User: The target is a bacterial DUF4160 domain-containing protein: MPTVLRIDGLRFVIWPNDHAPPHVHVWSADAEATIALGAAGGYPRLRENRRMRRVDLVRALEAAYEHRVLLLRRWREIHG
The starting binder is a nanobody: QVKLEESGGGLVQAGRSLRLSCAASEHLSRLFAMGWFRQAPGKERESVAVIAVKINFASYADSVKGRFTISRDNAKKTLYLQMNSLKPEDTAVYYCAAESRSNYNYFSWGQGTQVTVSS

The two are predicted to dock like this:
């Protein structure tokens, strides 16, 4: 998995074959959420939750917001 | 550590409503996540509603979706839980919890407020 960020049991993954708009897959153990990264000044939005617990989902969204500059930079580096 | 104080619990008939309040000792914008949890006698504590404070995203337990609403008043440093269409199964001690700007699994907890729903 092309992990771009790890925070306290959350793995943030950007797949090379994913398509715009920019988004990240977040894993907590075997649970996954897909989070759309907002444009500059926008907020991340949940696209899909696959069994992530509510606390972990909220933490994933907050972390995606906190690190949004890094995640968007990594998206651009991967997708061009 | 943020200090949290719950209020608004009580005895209420099924089908009625209650609003719980949680006063925080600091601005909510300094918090990472907040939520309401409950524990019924003999059961494990469960999350009821959790909110991502910065992005105003809330997630609810399936058992309360459509009936409960989490909200906040930043000026009053207060988190709310509006509980509509209450059922006897909602009887529990309700706790407010908050996680400050940390990715740790540490929540500060209030003392709890009892909600009892009579049939």
């Amino acid at each position: 998995m092309p992990t771009v960020l790890r925070i306290d049991g959350l793995r943030f993954v950007i797949w090379p074959n994913d398509h715009a708009p920019p988004h990240v897959h977040v894993w907590s153990a075997d649970a996954e959420a897909t989070i759309a990264l907002g444009a500059a000044g926008g907020y991340p939005r949940l696209r899909e939750n696959r069994r992530m617990r509510r606390v972990d989902l909220v933490r994933a969204l907050e972390a995606a917001y906190e690190h949004r500059v890094l995640l968007l930079r990594r998206w651009r580096e991967i997708h061009g | 550590q943020v200090k949290l104080e719950e209020s608004g619990g009580g005895l209420v008939q099924a089908g009625r409503s209650l609003r719980l309040s949680c006063a925080a000792s600091e601005h909510l914008s300094r918090l990472f996540a907040m939520g309401w949890f409950r524990q019924a006698p003999g059961k494990e504590r469960e999350s009821v509603a959790v909110i991502a404070v910065k992005i105003n995203f809330a997630s609810y337990a399936d058992s309360v979706k459509g009936r409960f609403t989490i909200s906040r008043d930043n000026a009053k440093k207060t988190l709310y839980l509006q509980m509509n269409s209450l059922k006897p199964e909602d009887t529990a001690v309700y706790y407010c919890a908050a996680e400050s700007r940390s990715n740790y699994n540490y929540f500060s907890w209030g003392q709890g407020t009892q909600v009892t729903v009579s049939s």
Where do they meet?

Reply: Mainly along the target's helix from Arg54 to Glu66. The binder's CDR2 covers a hydrophobic patch including target Val58, Leu61 and Tyr65, and its backbone hydrogen-bonds to target Glu62. CDR1, CDR3 and the framework add flanking contacts. Numbering is sequential in each chain, without an antibody scheme. All structures and effects on binding here are computed, and none has been tested experimentally.

User: What does K54R do in the first trial?

Reply: The modelled interface improves. In CDR2, Lys54 rests against target Glu62 and Tyr65. Arginine keeps the backbone hydrogen bond to Glu62 and adds salt bridges to target Glu62 and Glu66, probably because its broad charged tip can span both acids. K54R enters the working design, the basis for the next replacement.

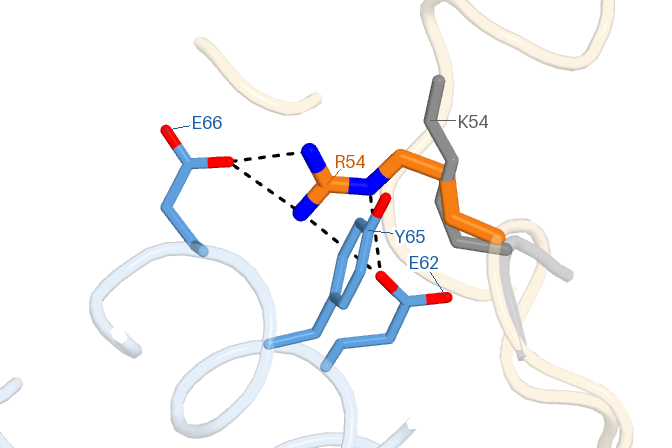
K54R beside target Glu62, Tyr65 and Glu66, with the old side chain gray, the new one orange and the target blue. These views use one predicted model apiece and draw its polar contacts as dashes; some don't hold up in repeat predictions, and the text doesn't count them.

User: And S59Y, also in CDR2?

Reply: It scores far below the working design. Binder Ser59 lies against target Arg54, and with tyrosine the model cannot place the binder reliably. There may be no room for a ring, so serine stays.

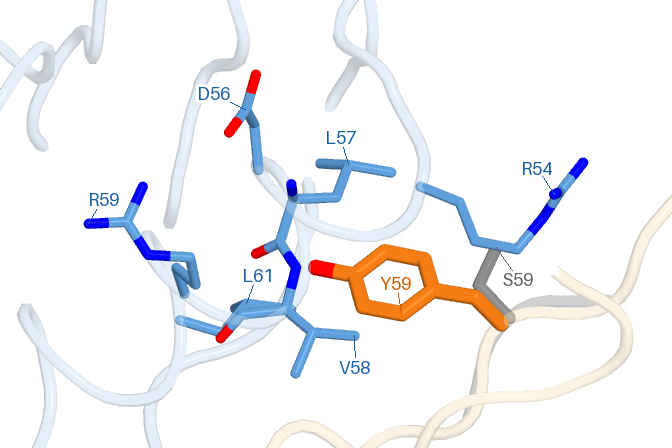
S59Y overlaid on the earlier pose, near target Arg54, Leu57 and Val58.

User: What about F57L?

Reply: It is predicted to weaken binding greatly. This CDR2 phenylalanine covers target Leu46, Leu57, Val58 and Leu61, whereas the variant has no dependable binding geometry. Leucine is hydrophobic too, but perhaps too small for the patch.

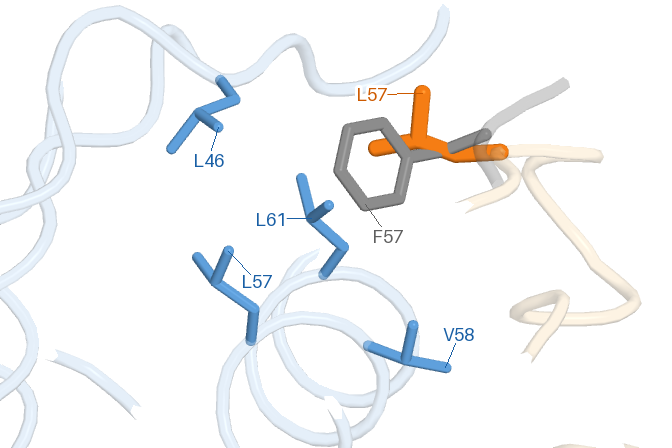
F57L overlaid on the earlier pose, with target Leu46, Leu57, Val58 and Leu61.

User: How does I51V fare?

Reply: The prediction is about the same, so Ile51 stays. Either side chain at this CDR2 position only grazes target Val58. Elsewhere, binder Asn105 loses a hydrogen bond to target Arg59 at no evident cost.

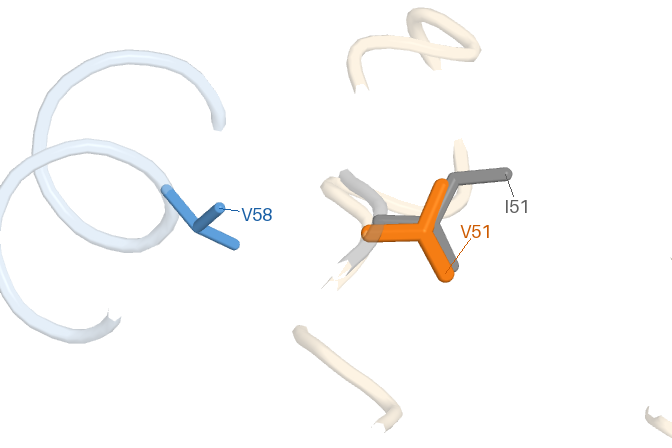
I51V beside target Val58.

User: What happens with R101H, in CDR3?

Reply: It scores about level and is not adopted. Arg101 forms a salt bridge with target Glu66, while histidine makes no lasting contact, and some contacts elsewhere lapse. The bridge seems dispensable, perhaps because binder Arg54 also pairs with that acid.

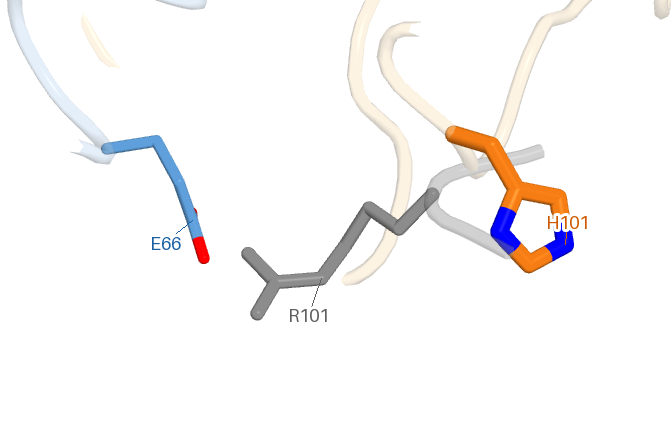
R101H beside target Glu66.

User: And F32Q, in CDR1?

Reply: The calculation has no real preference, and Phe32 remains. Its ring touches target Arg59, Glu62 and Ala63, while glutamine reaches only Glu62. The wider coverage apparently adds little.

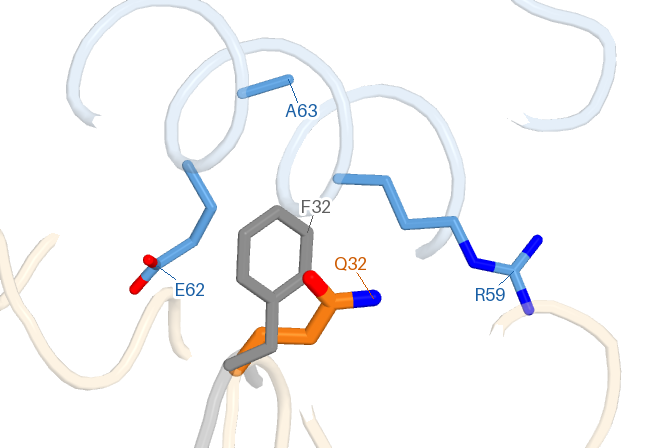
F32Q with target Arg59, Glu62 and Ala63.

User: What does the V53D trial show?

Reply: The variant is far less likely to bind, by the model. Val53 in CDR2 hydrogen-bonds through its backbone to target Glu62, and with aspartate no convincing complex emerges. Repulsion between the acids, or a changed loop shape, could be responsible.

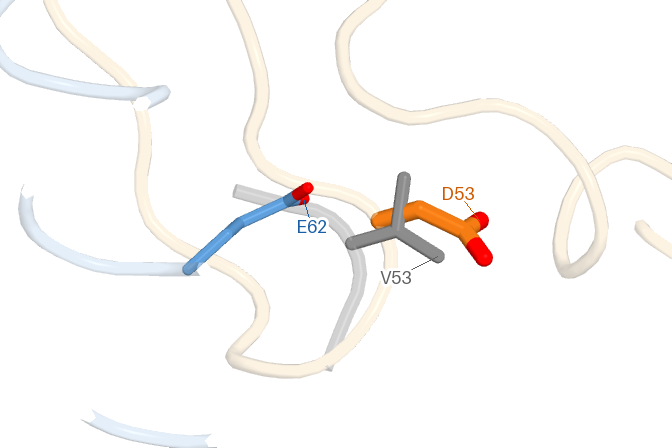
V53D beside target Glu62.

User: How about S59Q?

Reply: It is strongly disfavored by the calculation. Serine's contact with target Arg54 gives way to an uncertain placement of the whole binder. Since flexible glutamine fares like tyrosine, this position probably needs a small side chain.

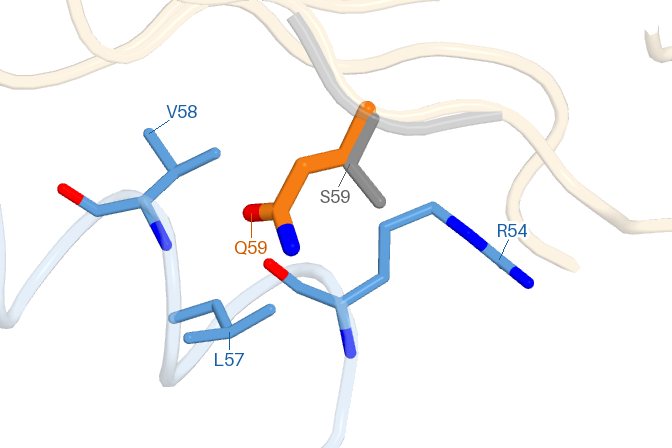
S59Q overlaid on the earlier pose, near target Arg54, Leu57 and Val58.

User: What does N105Q do?

Reply: Predicted binding is essentially unchanged, so Asn105 stays. This CDR3 residue leans on target Asp8 and hydrogen-bonds to target Arg59. Glutamine merely brushes both, suggesting that neither contact is decisive.

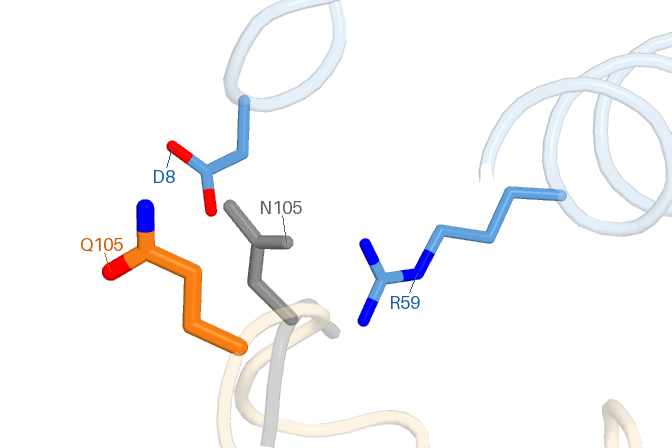
N105Q with target Asp8 and Arg59.

User: And R54Y in the binder?

Reply: It scores far below the working design. Arginine bridges target Glu62 and Glu66, while the tyrosine variant finds no trustworthy pose. Together with K54R, this suggests a need for positive charge, best supplied by arginine.

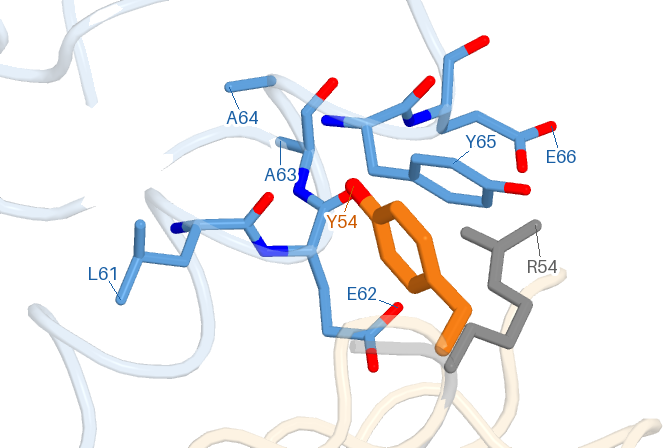
R54Y overlaid on the earlier pose, near target Glu62, Tyr65 and Glu66.

User: What about Y104R?

Reply: This replacement is predicted to strengthen binding. In CDR3, Tyr104 rests on target Ile7, whereas arginine forms salt bridges with target Asp8 and Glu66. Binder Arg101 loses its bridge to Glu66, and binder Asn105 its bond to target Arg59, but linking both acids seems to outweigh that. Y104R joins K54R in the working design.

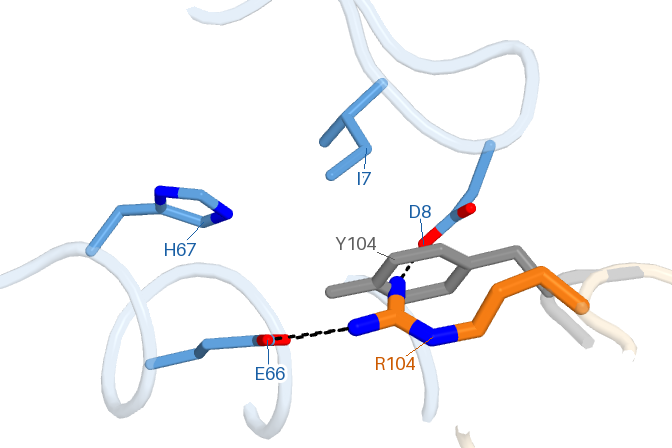
Y104R with target Ile7, Asp8, Glu66 and His67.

User: How does N105E compare with that?

Reply: The modelled interface deteriorates. Asn105 touches target Asp8, but glutamate holds no stable contact, and binder Tyr60 loses its backbone hydrogen bond to target Arg54. Similarly sized glutamine is tolerated in the earlier trial, so repulsion from Asp8 is a plausible cause.

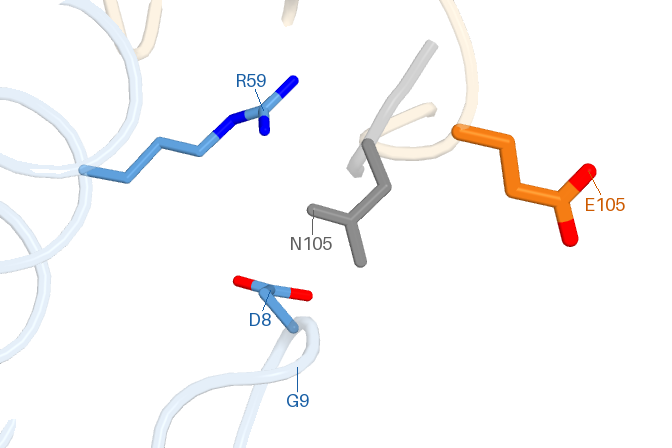
N105E with target Asp8, Gly9 and Arg59.

User: What happens with A52H?

Reply: Binding becomes much less likely, by the model. Ala52 in CDR2 sits against target Glu62, and histidine leaves the binder's position unresolved. Its ring may crowd the helix where the neighboring binder backbone makes hydrogen bonds.

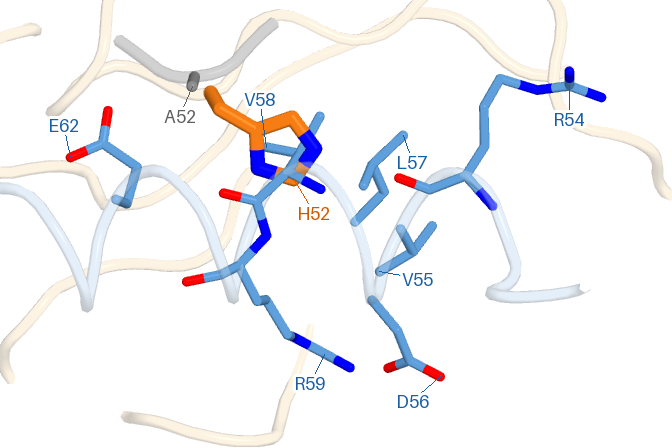
A52H overlaid on the earlier pose, near target Val55, Val58 and Glu62.

User: And F107Y?

Reply: The calculation disfavors it. Phe107 in CDR3 presses against target Val55, while tyrosine only skims that valine and target Arg59. The added hydroxyl probably suits this nonpolar contact poorly.

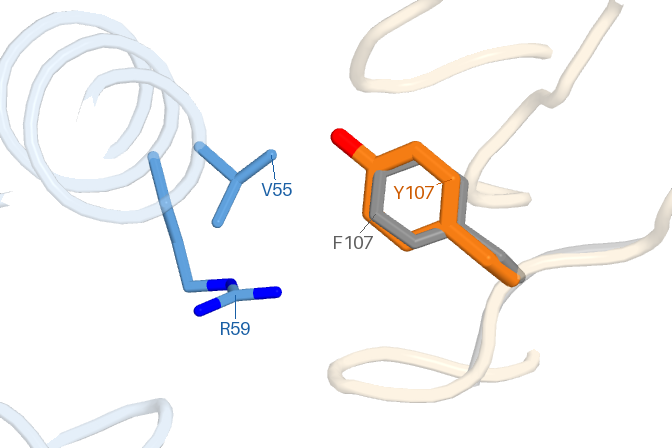
F107Y with target Val55 and Arg59.

User: What does F57Y do?

Reply: It scores about the same, and Phe57 is retained. Phenylalanine here contacts target Leu57 and Leu61, and tyrosine keeps only Leu61. Set beside F57L, this suggests that the aromatic ring is what matters.

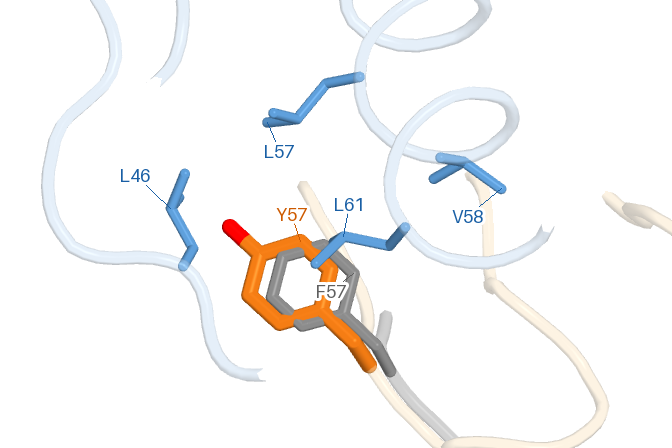
F57Y with target Leu46, Leu57, Val58 and Leu61.

User: How about N56P?

Reply: It is favored by the calculation. Asn56 in CDR2 has no persistent contact, whereas proline settles against target Tyr43. It may also stiffen the loop between binder Ile55 and Phe57. The working design now carries K54R, Y104R and N56P.

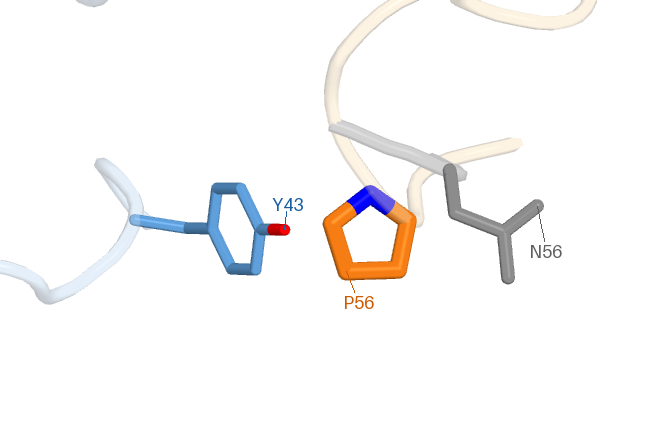
N56P beside target Tyr43.

User: What comes of I55Y, next door?

Reply: The modelled interface deteriorates sharply. Ile55 nestles among target Tyr43, Leu61 and Tyr65, while tyrosine lies against target Glu62, Tyr65 and Glu66. Binder Phe57 picks up contacts, but binder Phe32 and Phe37 lose some along the helix. The ring seems too bulky for isoleucine's niche and may shift the whole binder.

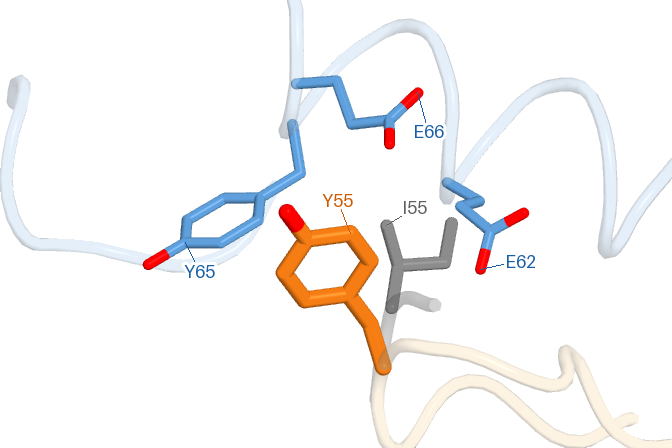
I55Y with the old binder overlaid on the new pose, near target Glu62, Tyr65 and Glu66.

User: And F107D?

Reply: It is predicted to weaken binding. Aspartate gives up phenylalanine's contact with target Val55, and framework Phe37 loses that valine too, although binder Tyr106 now touches it. Binder Arg54 also loses its bridge to target Glu66. As with F107Y, added polarity appears unwelcome here.

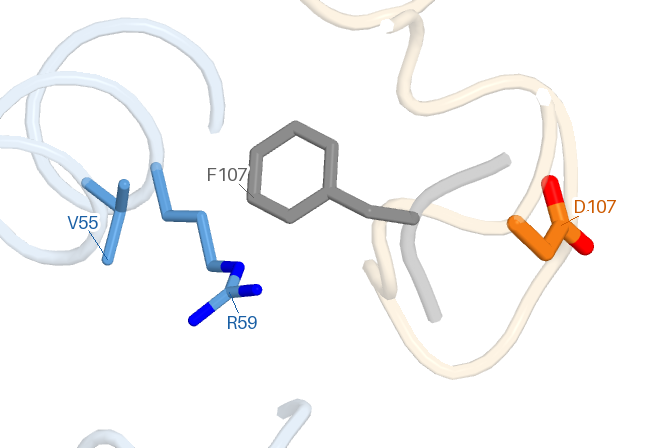
F107D with target Val55 and Arg59.

User: Which design is best overall?

Reply: The one carrying K54R, N56P and Y104R, which scores far above the start and has a confidently predicted interface: QVKLEESGGGLVQAGRSLRLSCAASEHLSRLFAMGWFRQAPGKERESVAVIAVRIPFASYADSVKGRFTISRDNAKKTLYLQMNSLKPEDTAVYYCAAESRSNRNYFSWGQGTQVTVSS

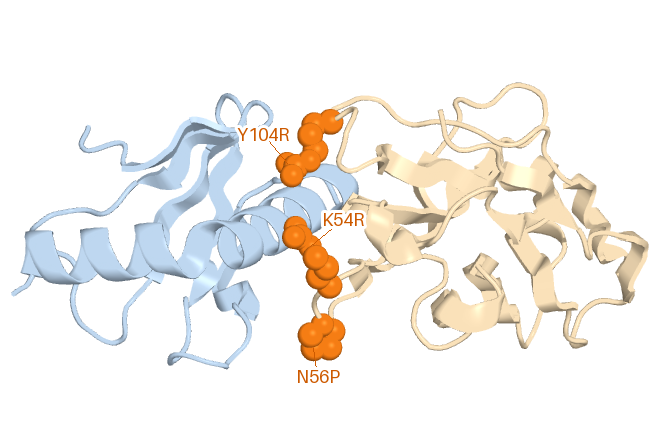
The final complex, with the target pale blue, the binder pale orange and the side chains from K54R, N56P and Y104R as orange spheres.

User: What does this target want from a binder?

Reply: The predictions favor arginines at binder positions 54 and 104, pairing with the target's acidic Asp8, Glu62 and Glu66. Over the hydrophobic patch around target Tyr43 and Leu61, they favor binder Ile55, Pro56 and an aromatic ring at 57, with binder Phe107 against target Val55. Binder Ala52 and Ser59 seem best kept small, close to the helix where the CDR2 backbone bonds to target Glu62.

In the binder, the predictions argue against extra bulk at 52, 55 or 59, acids at 53 or 105, tyrosine at 54, leucine at 57 and polar groups at 107. Positions 32, 51 and 101 tolerate the replacements tried, without predicted gain.